User: The target is dihydropteroate synthase from Enterobacteriaceae.

Target sequence: IQGKGIVNSISMKEGVDAFIHHAKLLRRYGAAVVVMAFDEQGQADTRARKIEICRRAYKILTGEVGFPAEDIIFDLNIFAVATGIE

Starting nanobody: QVQLQESGGGLVQAGSSLRLACAATGSFSSIVIMGWYRQAPGKQRGMVAIIDSDGSANYADSVKGRFTISRDNAKNTVYLQMNSLKPEDTATYYCHAVALLADSSSDTLKLYWGQGTQVTVSS

The predicted pose of the binder on its target:
């Protein structure tokens, strides 16, 4: 049974518990997911924060949630695109 | 442009041990996560163990207490020590990495997979 396509997006902005619940729903439907570089303190503003947020999200998704790793997409570039660079 | 090269698979009897190794090479600025996934015929690919750059490890419940993941950050190499192997551990084991490739404001994290190494555990 084919699940939904790609959900864009989820993040830890609303806390880890909400992130886990949303990811479990998407896993049940077989959807791939775009993960944004937001944590409880907001959008990542440095390379180090981007890496740390994605590390946390990856470990939660692949561990506690059991999300298929091949279905996880990290999009760290949204704000760089907004700078107007073609 | 990360290449993952696995080694250490094989055919062993139940109760035996094996150690897998995987070296990452290529063009990357950092490797955030390294790990091992496995896929048996007719099953989906599943996480076995992952380890981040600070040494924090996560394991699938089915391997806890039997498998140990470790990482040599200087060599960009991850290891999986597999003890007390069971027939249900039979699978193709894939090295896995999450790596940061860009050094600009458009940083991109990508997921990489090795070619796989077969582990067969006979009863």
């Amino acid at each position: 049974i084919q699940g939904k396509g790609i959900v864009n997006s989820i993040s830890m902005k609303e806390g880890v518990d909400a992130f886990i619940h949303h990811a479990k729903l998407l896993r049940r439907y077989g959807a791939a997911v775009v993960v944004m570089a937001f944590d409880e303190q907001g959008q990542a503003d440095t390379r180090a924060r981007k890496i740390e947020i994605c590390r946390r999200a990856y470990k939660i998704l692949t561990g506690e949630v059991g999300f298929p790793a091949e279905d996880i997409i990290f999009d760290l570039n949204i704000f760089a695109v907004a700078t107007g660079i073609e | 442009q990360v290449q993952l090269q696995e080694s250490g698979g094989g055919l062993v009897q139940a109760g035996s041990s094996l150690r897998l190794a995987c070296a990452a090479t290529g063009s990357f600025s950092s490797i955030v996560i390294m790990g091992w996934y496995r896929q048996a015929p007719g099953k989906q690919r599943g996480m076995v163990a992952i380890i981040d750059s600070d040494g924090s490890a996560n394991y699938a419940d089915s391997v806890k207490g039997r498998f140990t993941i470790s990482r040599d950050n200087a060599k960009n190499t991850v290891y999986l020590q597999m003890n007390s192997l069971k027939p249900e551990d039979t699978a193709t084991y894939y090295c896995h990495a999450v790596a940061l490739l860009a050094d600009s404001s458009s940083d991109t994290l990508k997921l990489y997979w090795g070619q796989g190494t077969q582990v067969t555990v006979s009863s």

Every structure and effect on binding here is a computational prediction, not a measurement.

In the first trial, does V32I+D107G tend to improve or spoil binding?

Model: It is predicted to do neither, so the starting design remains the baseline, the best so far. Binder I32 rests against target I51 and R55, as valine does. Glycine gives up a salt bridge to target R47 and a backbone hydrogen bond to N77, at no apparent net cost.

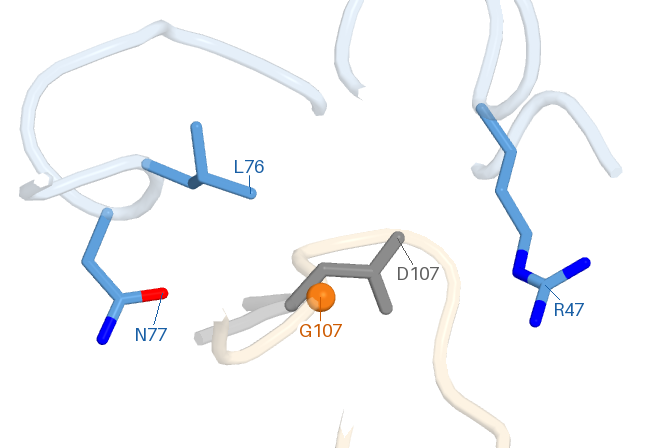
D107G near target R47, L76 and N77, with the old side chain gray, the new orange and target residues blue. These views use one predicted model apiece and draw its polar contacts as dashes; only those that persist from model to model count as bonds in the text.

User: Does S105W impair binding?

Model: No, predicted binding is left intact, and the baseline stays. Neither serine nor the much larger tryptophan keeps a steady hold on the target from this CDR3 position.

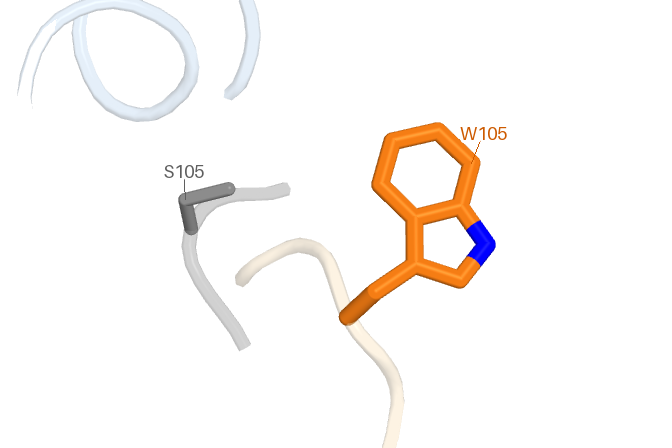
S105W, with the old binder laid onto the new pose and no target residue close enough to draw.

User: Is I50V+D107R likely to be harmful?

Model: Yes, it is expected to be very harmful and is dropped. The binder can no longer be placed reliably, so its new contacts are unknown. Valine may reach target Y58 and K59 less well, and arginine may repel target R47, but the trial cannot separate these effects.

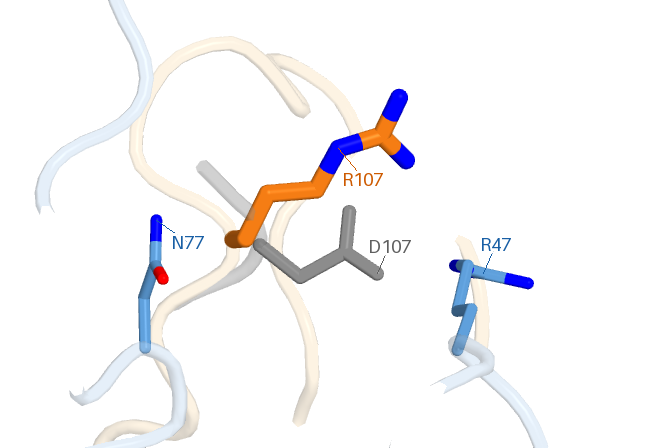
D107R with target R47 and N77.

User: Does I33Y improve or spoil binding?

Model: It spoils predicted binding badly and is discarded. Binder I33, in CDR1, lies against target R55 and Y58. Tyrosine may be too bulky there, though no dependable pose emerges to confirm that.

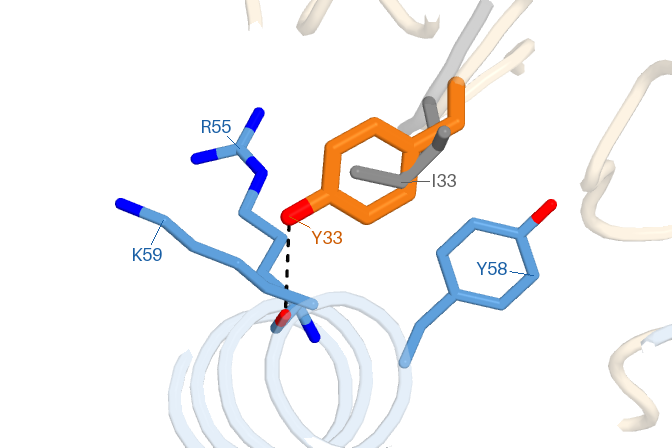
I33Y with target R55, Y58 and K59.

User: Does D54L+T108S impair binding?

Model: No, it improves predicted binding and becomes the baseline. In CDR2, leucine only grazes target R55, as aspartate does. In CDR3, serine loses threonine's hydrogen bond to target N77. Binder S56 gains one to target K59, which may help, but neither mutation can take the credit alone.

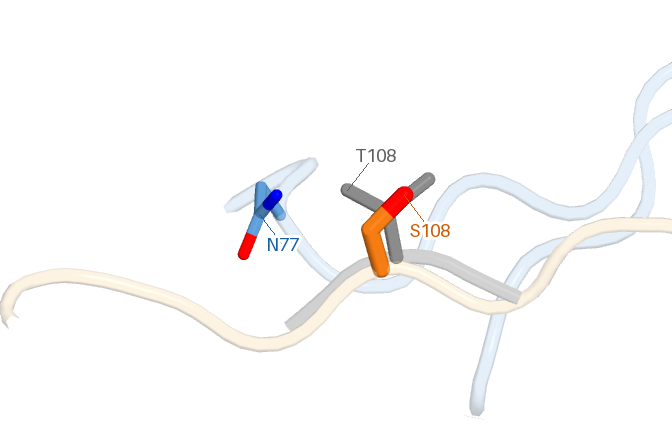
T108S with target N77.

User: Is I50L likely to be harmful?

Model: Yes, it is predicted to weaken binding and is not kept. Binder I50, in CDR2, touches target Y58 and K59, while leucine retains only Y58. The two side chains are the same size, so shape probably matters.

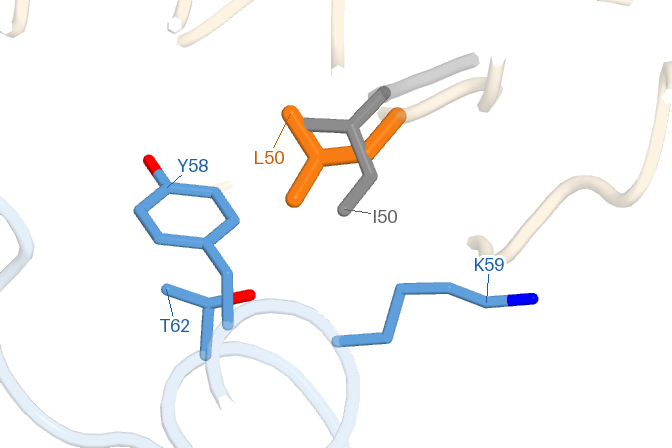
I50L with target Y58, K59 and T62.

User: Does S56I+D107Q tend to help or hurt?

Model: It tends to hurt modelled binding, so the baseline stays. Isoleucine lacks the hydroxyl for hydrogen bonding to target K59. Neutral glutamine loses aspartate's salt bridges, which in this baseline reach both target R47 and K50, and its backbone hydrogen bond to N77. Either mutation could be responsible.

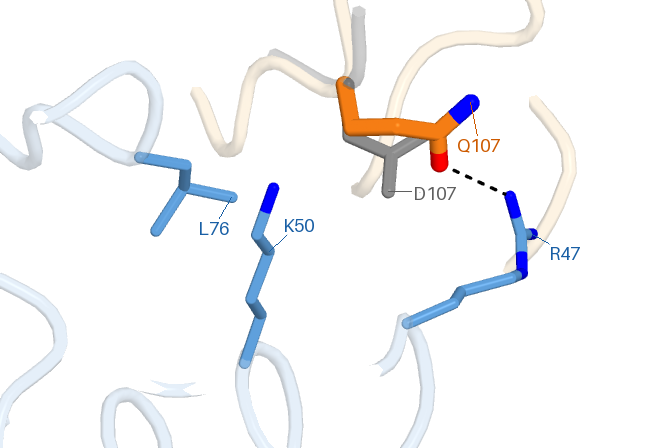
D107Q with target R47, K50 and L76.

User: Does I50Y+N58D impair binding?

Model: No, predicted binding is about the same, and the pair is not carried forward. Tyrosine keeps the packing against target Y58 and K59 and adds a hydrogen bond to T62. Binder D58 forms a salt bridge with target K59, but binder I33 loses contact with that lysine, perhaps offsetting the gains.

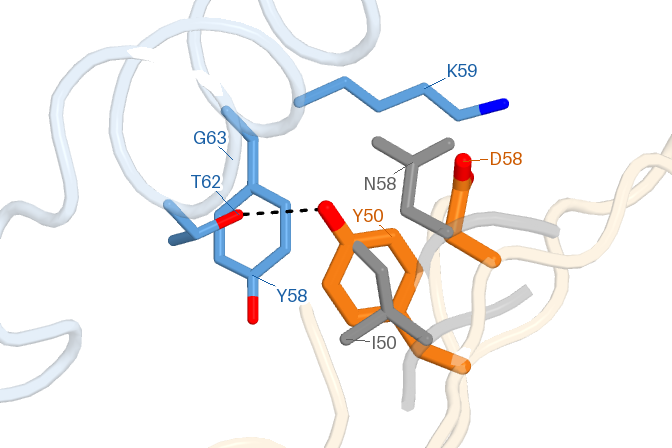
I50Y+N58D with target Y58, K59, T62 and G63.

User: Is L101I likely to be harmful?

Model: No, it is predicted to be beneficial and joins the baseline. Neither side chain at this CDR3 position touches the target consistently, so the contacts do not explain the gain.

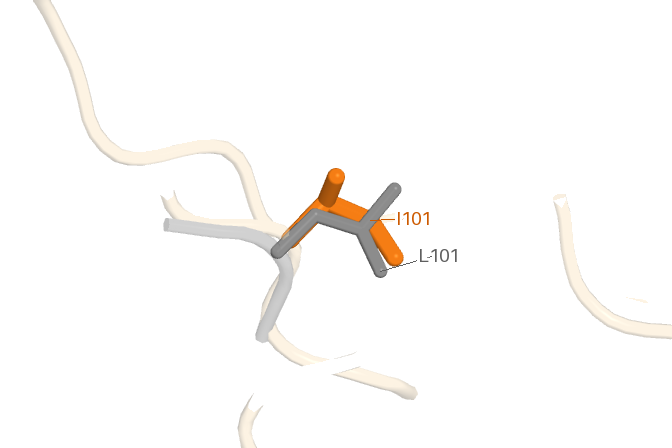
L101I, with no target residue close enough to draw.

User: Does I33M+D107Y improve or spoil binding?

Model: It severely spoils computed binding and is dropped. Methionine keeps contact with target Y58 and K59 and adds R55. Tyrosine trades the bonds to target R47, K50 and N77 for packing against I85. The lost charge pairing is a plausible cause, though it is not isolated here.

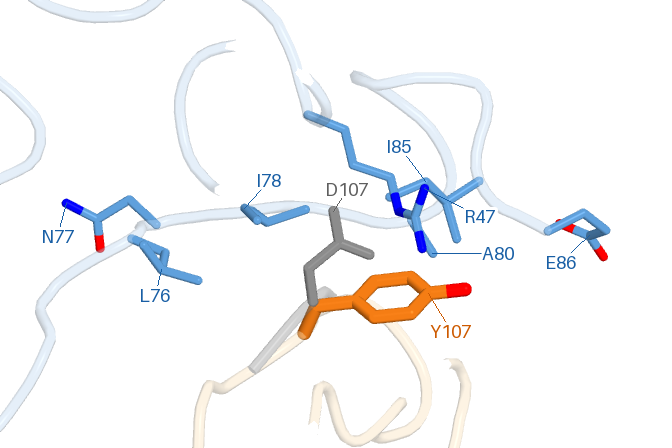
D107Y with target R47, L76, N77 and I85, among others.

User: Does D107E+L111K impair binding?

Model: No, modelled binding holds level, and the baseline stays. Glutamate keeps the salt bridge to target R47 and exchanges K50 and N77 for I78 and I85, suggesting that another acid can serve. Lysine leaves target F74 to lie against Y58 and hydrogen bond to the backbones of A69 and I72. Other contacts shift both ways: binder I33 gains target R55, for example, while binder Y37 loses its hydrogen bond to target Y58.

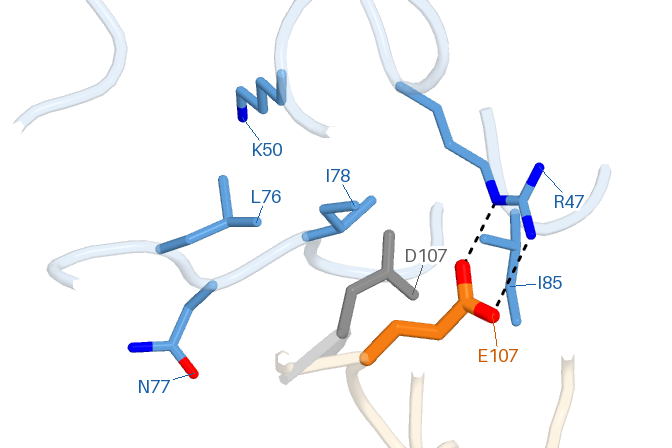
D107E with target R47, K50, L76, N77, I78 and I85.

User: Is V32I+D107G likely to be harmful on the current baseline?

Model: Yes, this time it is predicted to be very harmful and is rejected. Binder I32 again preserves contact with target I51 and R55. Glycine, however, now removes salt bridges to both target R47 and K50, along with the N77 bond. That added loss may explain why a pair tolerated earlier is costly here.

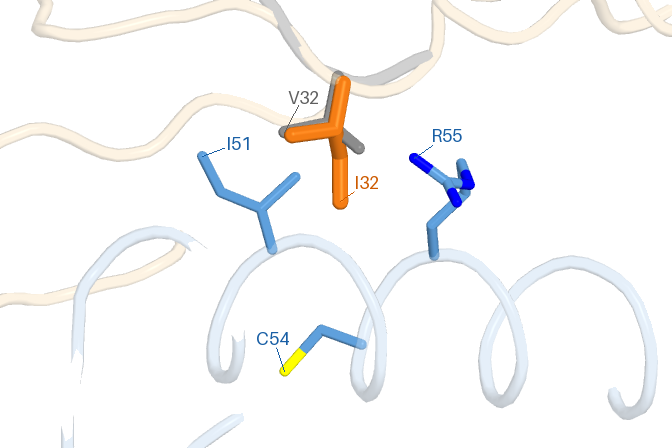
V32I with target I51, C54 and R55.

User: Does S30P tend to improve or spoil binding?

Model: It tends to spoil predicted binding and is left out. Proline settles against target I51, which serine only brushes, so the contacts do not account for the loss. Its rigid ring may constrain CDR1 unfavorably.

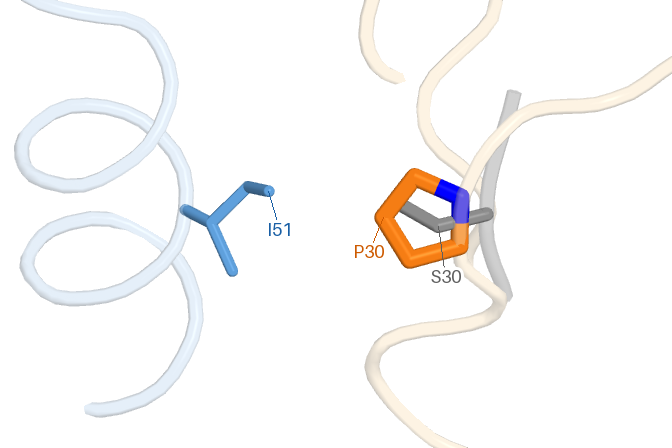
S30P with target I51.

User: Does I50Y+S53D impair binding?

Model: No, computed binding improves, and both mutations enter the baseline. Tyrosine again adds a hydrogen bond to target T62 while resting on Y58 and K59. Aspartate forms a salt bridge with target R55 where serine has no lasting contact, although binder S56 loses its bond to target K59. Since I50Y+N58D is neutral, the acid's placement may matter, but the baselines differ too.

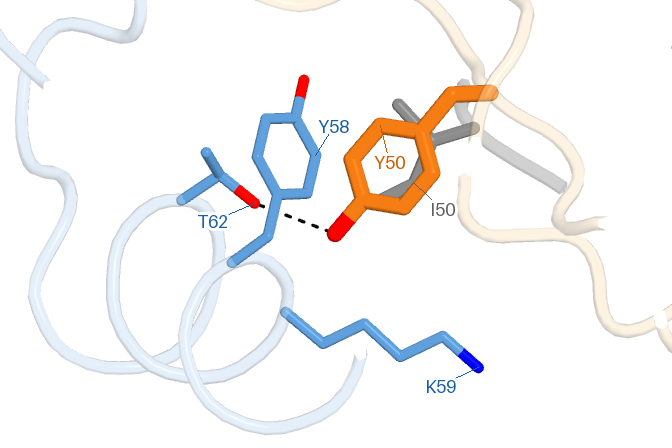
I50Y with target Y58, K59 and T62.

User: Is D107H likely to be harmful?

Model: Yes, a large loss is predicted, so the baseline stays. Histidine forfeits the salt bridges to target R47 and K50 and the backbone bond to N77. A new hydrogen bond from binder S30 to target R47 does not compensate. This single mutation is the clearest sign that the negative charge matters.

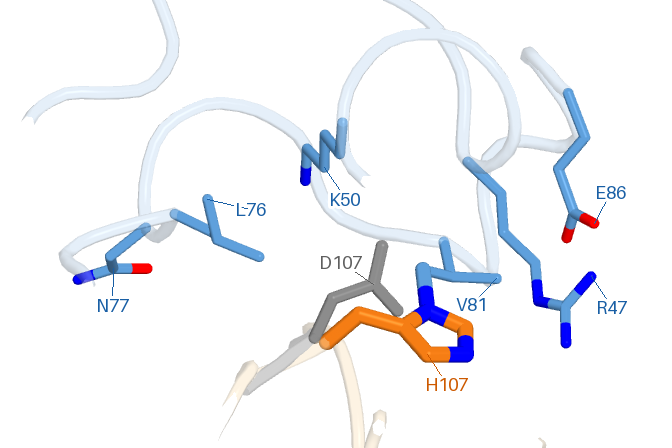
D107H with target R47, K50, L76 and N77, among others.

User: Does N58E help or hurt binding?

Model: It seems to do neither in the predictions and is not kept. Binder N58, in CDR2, only skims target K59, and glutamate finds no stable partner despite its complementary charge.

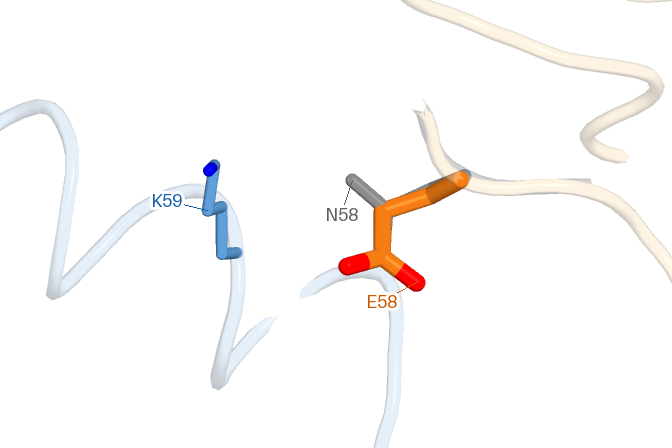
N58E with target K59.

User: Does I33L+L111S impair binding?

Model: Yes, predicted binding is greatly impaired, and the pair is dropped. Binder L33 still meets target Y58, but small, polar S111 loses the hydrophobic contact with target F74. Among other shifts, binder Y50 loses its bond to target T62, and binder V32 moves from target R55 to C54. Either mutation could be unsettling the fit.

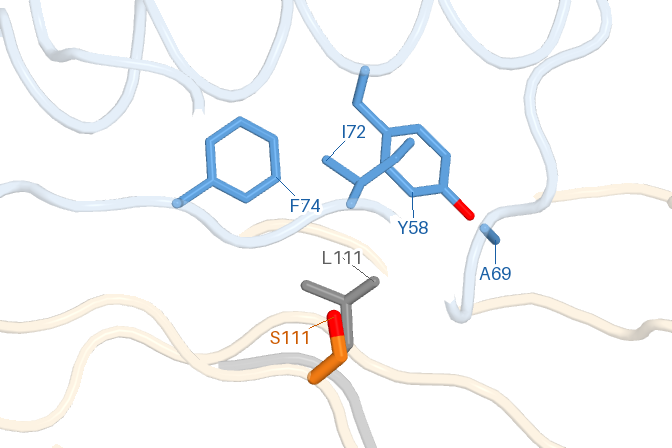
L111S with target Y58, A69, I72 and F74.

User: Is A102D+D107Y likely to be harmful?

Model: Yes, weaker binding is expected, so the baseline stays. Tyrosine leans on target R47 but loses the salt bridges and the bond to target N77. Binder D102 loses alanine's faint touch on R47 and apparently cannot replace the missing acid. Binder S29 gains a hydrogen bond to that arginine, perhaps softening the loss.

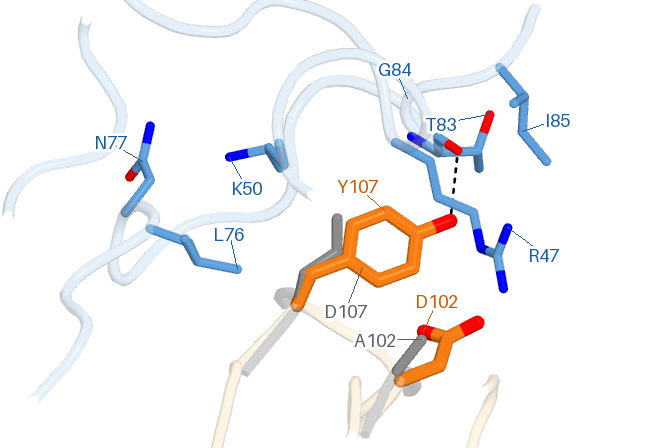
A102D+D107Y with target R47, K50, L76 and N77, among others.

User: Which design is best overall?

Model: The one carrying I50Y+S53D+D54L+L101I+T108S. It is predicted to bind far better than the start, with a confidently modelled interface.

Final sequence: QVQLQESGGGLVQAGSSLRLACAATGSFSSIVIMGWYRQAPGKQRGMVAYIDDLGSANYADSVKGRFTISRDNAKNTVYLQMNSLKPEDTATYYCHAVALIADSSSDSLKLYWGQGTQVTVSS

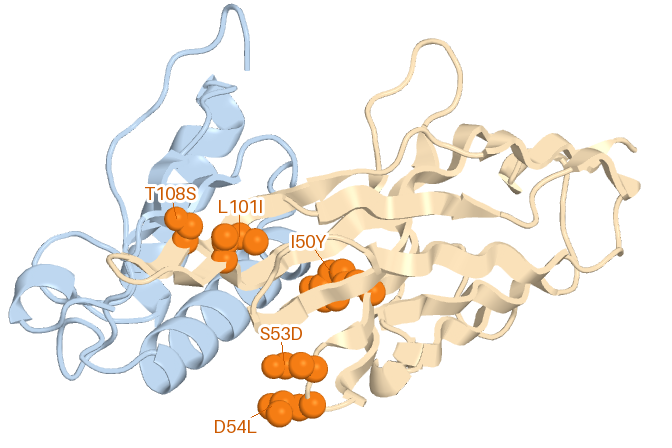
The final complex, with the target pale blue, the binder pale orange and side chains that differ from the start as orange spheres.

User: What does this target want from a binder?

Model: The predictions favor well-placed acids facing the basic residues of its helical surface: binder D107 against target R47 and K50, binder D53 against R55, and binder D52 against K59.

They also favor snug hydrophobic packing. Binder I33, V98 and Y50 surround target Y58, with binder Y37 and H96 hydrogen bonding to it, and Y50 also reaches target T62. Binder V32 and L100 cover target I51, binder L109 and L111 meet target F74, and framework W113 rests on target A69 and E70. Isoleucine is preferred at binder position 101 even without direct contact.

In the binder, the predictions argue against leucine at 50, tyrosine at 33, proline at 30 and, less certainly, serine at 111. Most consistently, they favor keeping an acid at 107 once it engages both target R47 and K50.